The target is the arsenic resistance N-acetyltransferase ArsN2 from Pseudomonadota.

Target sequence: MIELYLHPIPGSDPGLRTALMAANLPVDDLEEEGRQFFAFNSHGKVVGYGGMEQSGQHTLLRSLVVLPEYQGRGIGSRLPPLMFGHGYRFAMRSVFLLTETAVPFFERLGFRCIERSEAPAEILNTRQASSLCPSSATLMKLVLPEHST

Starting binder sequence: QVEEENLTEAEREILEEGREVAKFLRQFGMVDDKVFYIVQDGDREYEVELELKKDEVKIKVRELKQ

Predicted complex (target, then binder):
């Protein structure tokens, strides 16, 4: 049984910045508008961080990290669904991301690779897609499961 | 004033959302997990605890007081 607490945090959170820098992930835009970040706790300890960036009606998943001590325990695969569940109240439908190294991981979560010509302009114009991530990074998309009873 | 264990309208809505969140999480293979998150409703905050069991979901909603 994995136990996780999802905590919204500001982009100025020092632990967030430290964890992202250690993972060689971008830290230059964390306090810009449209970003929402989370710390994930298990048994009173931070085990990871993640973020979502809204651009128009579209969501970019970003800044996902499991702290080294907690890697290899299945925690990483729980973090995106938790963030998507948090956004469920806001009619979130599609999530995009950029990755160089984690395509198989995100494919197991239901993401598929797409060409940049398939992405909304709002996603391509984000700082992540336009400058902070390498142009060689793979763009991926997930269509979230429908709200049905 | 603390009354009965009857749910307020806000608590009922949060519980219903919690059921949908739980179904959503299970579609990502999250079974045998326990999850906590916060919902804000006006000036009030609620903690939602989801216990995702193989055959059922247990949901607890608790107002966080100052």
């Amino acid at each position: 049984m994995i136990e996780l607490y999802l905590h919204p945090i500001p982009g100025s959170d020092p632990g967030l910045r430290t964890a992202l820098m250690a993972a060689n992930l971008p830290v230059d835009d964390l306090e810009e508008e449209g970003r929402q970040f989370f710390a994930f706790n298990s048994h009173g300890k931070v085990v990871g961080y993640g973020g979502m960036e809204q651009s128009g009606q579209h969501t970019l998943l970003r800044s996902l990290v499991v702290l080294p001590e907690y890697q290899g325990r299945g925690i990483g695969s729980r973090l995106p669904p938790l963030m998507f569940g948090h956004g469920y109240r806001f009619a979130m439908r599609s999530v995009f991301l950029l990755t160089e190294t984690a395509v198989p991981f995100f494919e197991r979560l239901g993401f598929r690779c797409i060409e940049r010509s398939e992405a909304p302009a709002e996603i391509l114009n984000t700082r992540q897609a336009s400058s902070l991530c390498p142009s060689s990074a793979t763009l991926m998309k997930l269509v979230l499961p429908e709200h049905s009873t | 004033q603390v009354e009965e264990e009857n749910l307020t309208e806000a608590e009922r809505e949060i519980l219903e959302e919690g059921r949908e969140v739980a179904k959503f999480l299970r579609q990502f293979g999250m079974v045998d997990d326990k999850v906590f998150y916060i919902v804000q409703d006006g000036d009030r905050e609620y903690e939602v605890e989801l216990e995702l069991k193989k055959d059922e979901v247990k949901i607890k909603v608790r107002e966080l007081k100052q």

All structures and outcomes described here were predicted by computation, and none was measured.

## Variant 1: E20Y+D32L

Binder Glu20, in helix 2, rested against target Tyr88, while binder Asp32, in strand 1, only grazed target Met1 and Ile2. The changes were predicted to be neutral, so the starting sequence remained the working design. Tyr20 and Leu32 met the same partners as before, suggesting that their hydrophobic surface found little use.

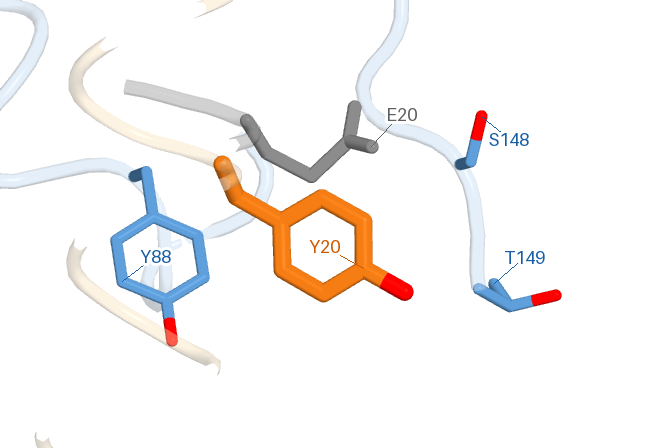
E20Y is shown with the old side chain in gray, the new one in orange, and target Tyr88, Ser148 and Thr149 in blue. The close-ups each come from a single predicted structure, whose polar contacts are dashed; the discussion ignores those that don't recur across predictions.

## Variant 2: K34I+E47K

Binder Lys34, in strand 1, paired its backbone with target Ile2 and Leu4 and touched Met1 and Glu3. Binder Glu47, in strand 2, hydrogen-bonded to target Tyr5. The modelled interaction got weaker, and both changes were dropped. Ile34 preserved the old contacts, whereas Lys47 had no lasting partner. The charge reversal may have been responsible, but it was not tested alone.

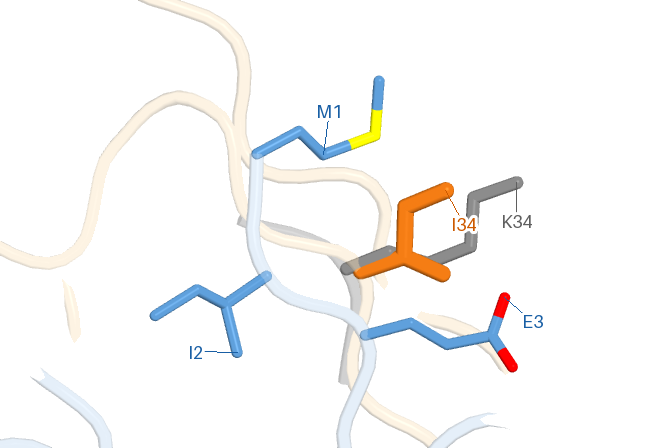
K34I is shown beside target Met1, Ile2 and Glu3.

## Variant 3: F24L+D32G

In helix 2, binder Phe24 lay against target Pro81, Phe84, Gly85, Leu144 and Pro145, while binder Asp32 sat at the interface's edge. The predicted effect was positive, and this became the working design.

Leu24 kept only target Phe84 and Pro145, and the new Gly32 stayed peripheral. However, binder Val21 now reached target Gly85 and Tyr88, and binder Phe28 reached target Phe84. The smaller leucine may have let the helix settle closer, or glycine may have eased the turn into strand 1.

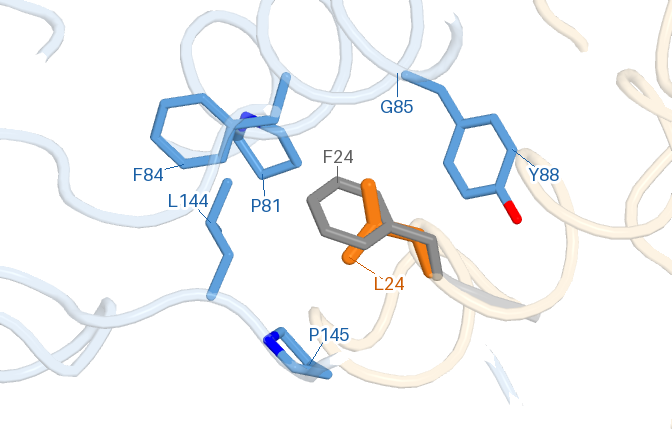
F24L is shown among target Pro81, Phe84, Gly85, Tyr88, Leu144 and Pro145.

## Variant 4: D33M+F36Y

In strand 1, binder Asp33 formed a salt bridge with target Arg78 and a hydrogen bond to the target's Ile2 backbone. Binder Phe36 touched target Glu3 and Tyr5 and paired its backbone with Leu4 and Leu6. The modelled interaction was essentially unchanged, and the variant was set aside. Met33 traded the polar bonds for packing against target Ile2, Leu4 and Arg78, perhaps an even exchange here. Binder Tyr36 kept the phenylalanine's contacts.

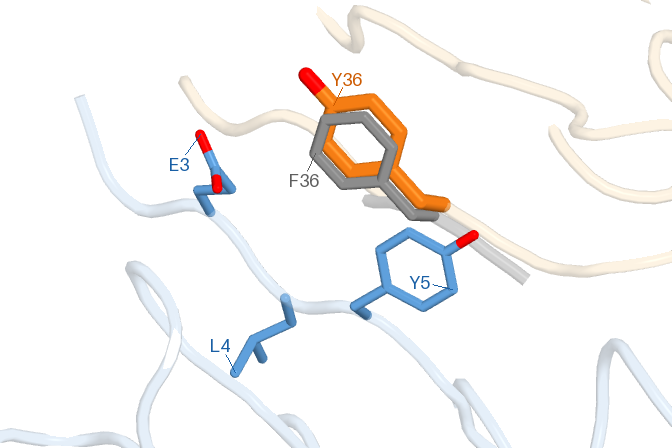
F36Y is shown with target Glu3, Leu4 and Tyr5.

## Variant 5: E17Y+G32I

Binder Glu17, in helix 2, made a salt bridge with target Arg89, and binder Gly32 hardly met the target. This pair was predicted to be deleterious and was discarded. Tyr17 hydrogen-bonded to the backbone of target Tyr88 and Arg89, and binder Ile32 touched target Met1. The salt bridge vanished, as did a backbone hydrogen bond from binder Gln40 to target Arg89. These losses, or the loss of glycine's flexibility, may have outweighed the gains.

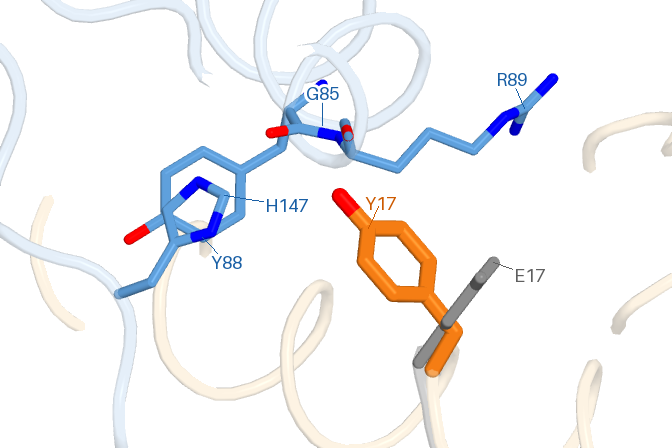
E17Y is shown near target Gly85, Tyr88, Arg89 and His147.

## Variant 6: K34T+I38P

Binder Lys34 paired with the target strand and touched its Glu3. Farther along strand 1, binder Ile38 contacted target Tyr5 and Pro8. The modelled interaction got stronger, and both changes entered the working design.

Thr34 maintained the backbone pairing, while Pro38 nestled against target Leu6, Pro8 and His86. Threonine favors strands, and proline's compact ring may suit the spot just beyond the paired segment, so either could have helped. Binder Glu47 lost its hydrogen bond to target Tyr5, which suggests that this bond was dispensable.

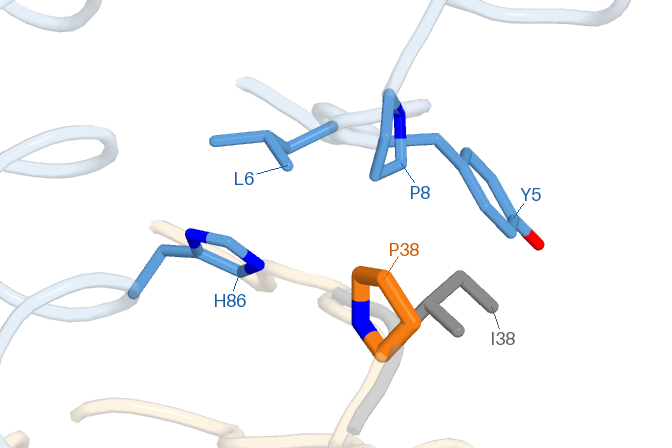
I38P is shown with target Tyr5, Leu6, Pro8 and His86.

## Variant 7: L25Y+F28Y

In helix 2, binder Leu25 touched target Pro81, and binder Phe28 occupied a hydrophobic pocket of target Pro81, Phe84, Leu109, Leu142 and Leu144. The predicted effect was negative, so neither change was kept. Tyr25 added target Leu82 and Gly85, but binder Tyr28 lost target Leu142 and Leu144. A hydroxyl may fit this pocket poorly, or the bulkier residue at position 25 may have displaced the helix.

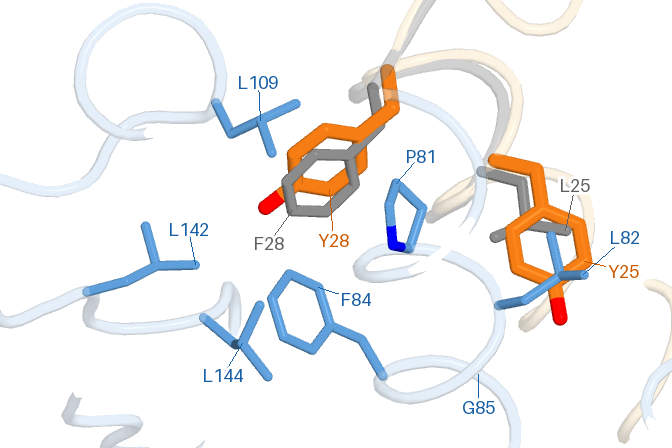
L25Y+F28Y is shown against target Pro81, Leu82, Phe84, Gly85, Leu109, Leu142 and Leu144.

## Variant 8: F36H+G42A

Binder Phe36 lay across target Glu3 and Tyr5, whereas Gly42, in a binder loop, had no stable target contact. The pair was predicted to be neutral and was not retained. His36 hydrogen-bonded to both target residues and kept the backbone pairing. The new bonds may only have repaid the cost of displacing water.

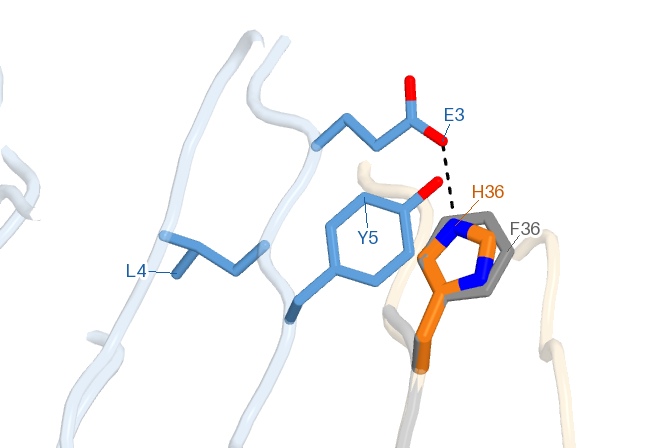
F36H is shown with target Glu3, Leu4 and Tyr5.

## Variant 9: F36H+Q40R

The same Phe36 change was joined by one at binder Gln40, in strand 1, whose backbone bonded to target Arg89. The predicted effect was negligible, and the working design stood. His36 hydrogen-bonded to target Glu3. Binder Arg40 kept the backbone bond, which apparently did not require glutamine.

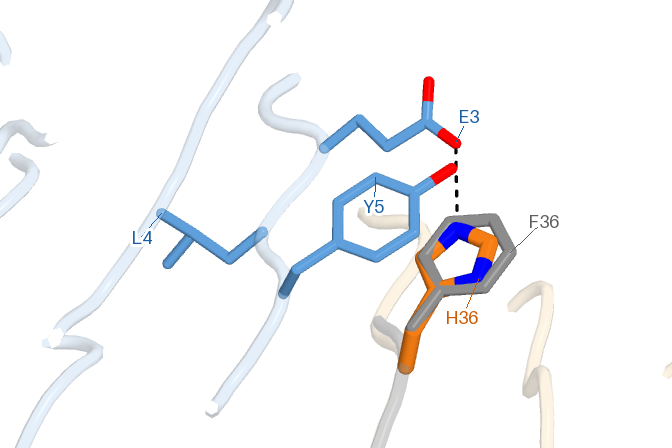
F36H is shown beside target Glu3, Leu4 and Tyr5.

## Variant 10: F36H+K53E

Unlike Phe36 on the paired strand, binder Lys53 sat in a loop with no persistent target partner. The modelled interaction stayed about level, and neither change was adopted. His36 again bonded to target Glu3. Binder Glu53 remained unengaged, which probably explains why reversing its charge mattered little.

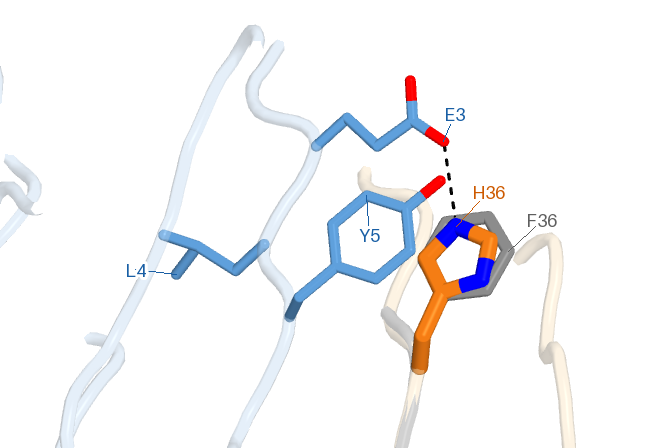
Target Glu3, Leu4 and Tyr5 are drawn around F36H.

## Variant 11: F36H+K60R

Binder Lys60, in strand 3, made no sustained target contact, and binder Phe36 had its usual partners. These changes were predicted to be neutral and were left out. Arg60 found no partner, and His36 bonded to target Glu3 and Tyr5, again suggesting that extra hydrogen bonds here add little.

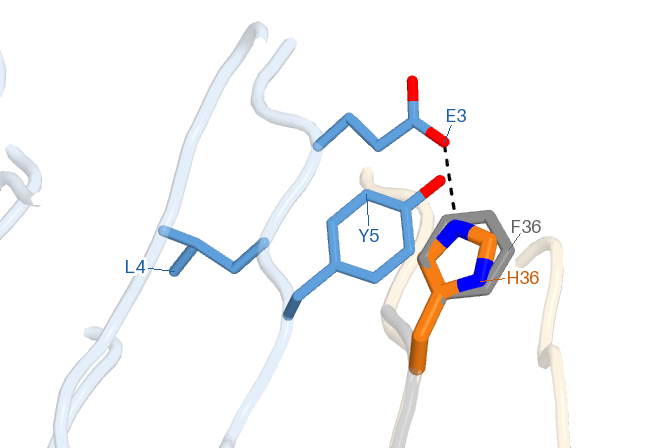
F36H is shown next to target Glu3, Leu4 and Tyr5.

## Variant 12: E17D+P38N

Binder Glu17 touched target Tyr88 and formed the salt bridge with Arg89, while binder Pro38 met target Leu6, Pro8 and His86. The modelled interaction weakened, and the variant was rejected. Asp17 scarcely reached target Arg89, probably because it was too short despite having the same charge. Binder Asn38 exchanged the proline's contacts for packing and a hydrogen bond with target Tyr5. Either loss could explain the result.

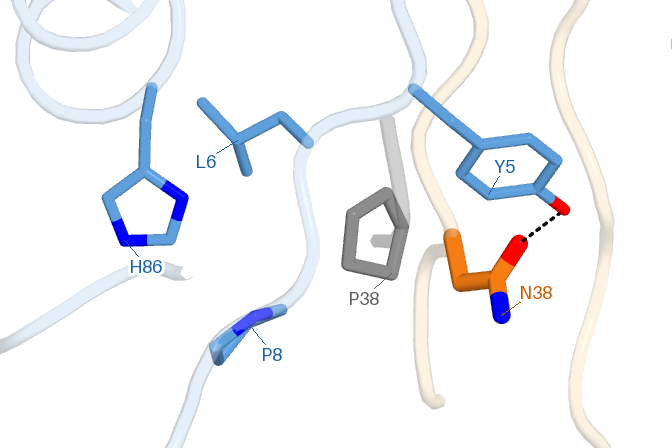
P38N is shown with target Tyr5, Leu6, Pro8 and His86.

## Variant 13: E17N+T34D

Binder Glu17 held target Arg89, and binder Thr34 paired with target Ile2 and Leu4. The predicted effect was negative, leaving the working design as it was. Asn17 still touched target Arg89 but lacked the charge for a salt bridge. Binder Asp34 kept the pairing, although aspartate's low strand preference and its charge near target Glu3 may also have hurt.

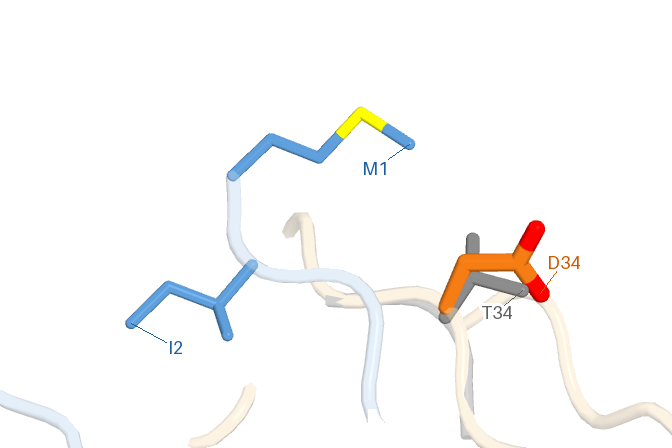
T34D is shown beside target Met1 and Ile2.

## Variant 14: T34V+F36Y

Binder Thr34 and Phe36 supplied the backbone bonds to target Ile2, Leu4 and Leu6. Replacing them was predicted to be neutral, and the pair was not carried forward. Val34 and Tyr36 preserved those bonds, though the ring lost contact with target Glu3. Both residues favor strands, which may be what mattered most.

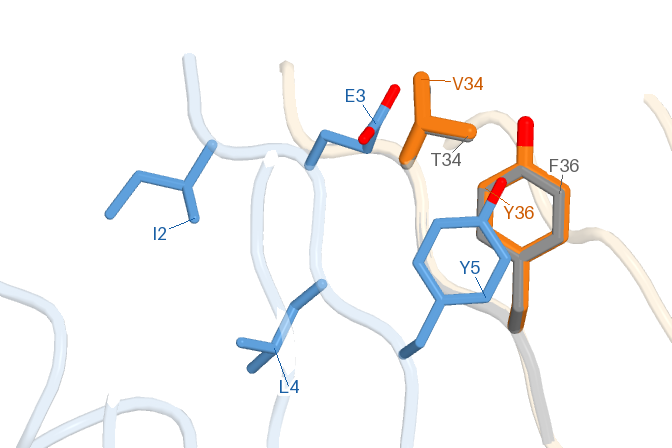
T34V+F36Y is shown along target Ile2, Glu3, Leu4 and Tyr5.

## Variant 15: F28L+V35M

Binder Phe28 filled the hydrophobic pocket, and Val35, in strand 1, touched target Leu82. The modelled interaction got much weaker, and the changes were discarded. Leu28 retained only target Pro81, while binder Met35 spread over target Leu4, Arg78 and Leu82. Emptying the pocket was the likely cause, although crowding by methionine could have contributed.

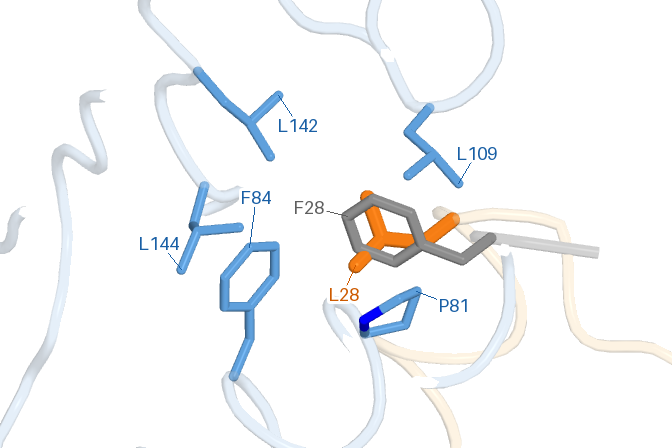
F28L is shown among target Pro81, Phe84, Leu109, Leu142 and Leu144.

## Variant 16: D33M+F36Y

This pair returned on a working design that now carried Thr34 and Pro38. Binder Asp33 still bonded to target Arg78 and Ile2, and binder Phe36 touched target Glu3 and Tyr5. The changes were predicted to be deleterious and were dropped. Met33 again replaced polar bonds with packing, and Tyr36 lost target Glu3. The contacts did not clearly explain why this outcome differed from that of variant 4.

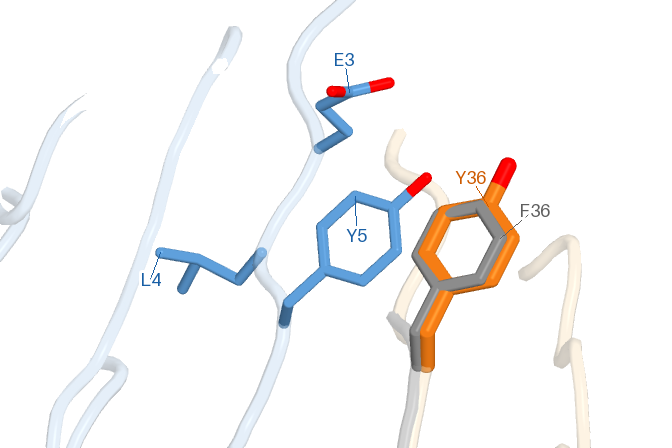
F36Y is shown beside target Glu3, Leu4 and Tyr5.

## Variant 17: Q27R+F36H

Binder Gln27, in helix 2, brushed target Pro145, while binder Phe36 lay on the target strand. The modelled interaction hardly changed, and the working design stayed. Arg27 made fuller contact with target Pro145, and binder His36 bonded to target Glu3 and Tyr5. Both gains may have been too exposed to matter.

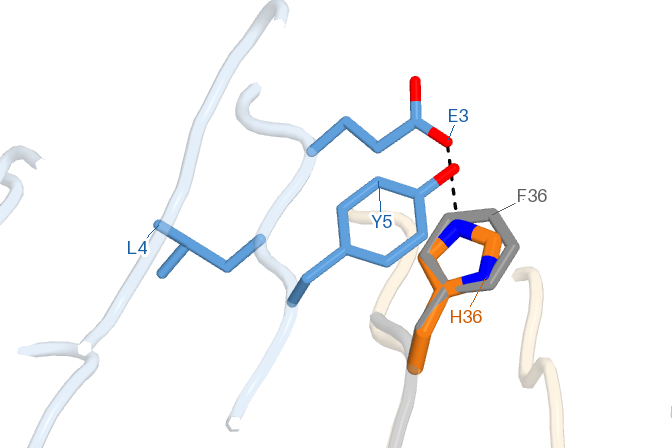
F36H is drawn with target Glu3, Leu4 and Tyr5.

## Variant 18: D33L+Y37G

Binder Asp33 bonded to target Arg78 and Ile2, and binder Tyr37, also in strand 1, lightly touched target Leu6, Leu82 and His86. The predicted effect was strongly negative, and the variant was rejected.

Leu33 took over binder Thr34's backbone bonds to target Ile2 and Leu4, and the backbone of binder Gly37 bonded to target Tyr5. The strand had apparently slipped out of register. Losing the salt bridge, placing a flexible glycine in the strand, or both may have allowed this.

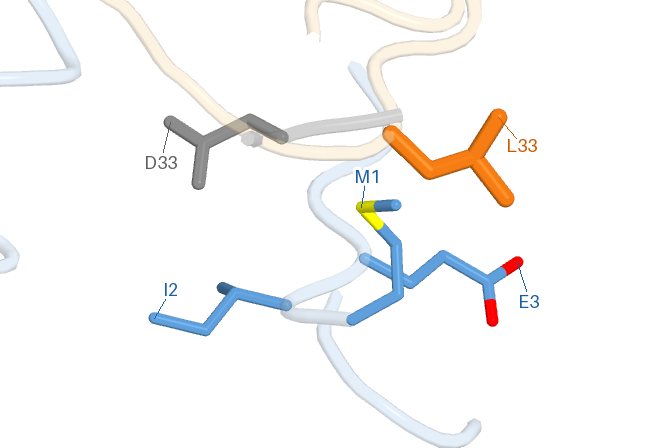
D33L is shown near target Met1, Ile2 and Glu3, with the old binder laid onto the new pose.

## The final design and the target's preferences

The best design was variant 6, carrying F24L+D32G+K34T+I38P. Its modelled interaction was much stronger than that of the starting binder, and its interface was predicted with confidence.

Final binder sequence: QVEEENLTEAEREILEEGREVAKLLRQFGMVGDTVFYPVQDGDREYEVELELKKDEVKIKVRELKQ

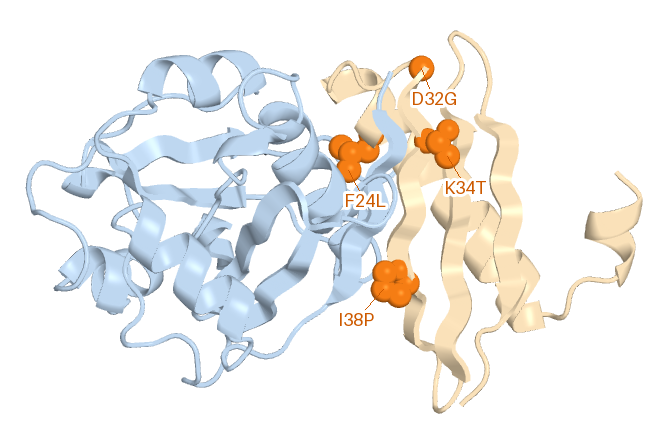
The final complex is shown with the target in pale blue, the binder in pale orange, and side chains that differ from the start as orange spheres.

The predictions favor a binder that lays a helix over the target's hydrophobic surface and pairs a strand with its N-terminal strand. On the helix, they favor phenylalanine at 28 for the pocket around target Phe84 and Leu142, supported by aliphatic residues at binder positions 21, 24 and 25. They also favor glutamate at 17, with the length and charge to engage target Arg89.

On the binder strand, the predictions favor aspartate at 33 facing target Arg78, a strand-forming threonine or valine at 34, and proline at 38. Position 36 pairs through its backbone and accepts phenylalanine, tyrosine or histidine. Because changes always came in pairs, these individual preferences remain inferences. Within that limit, the predictions argue against a smaller or more polar side chain at 28, against giving up either salt bridge, and against glycine at 37 beside the paired segment.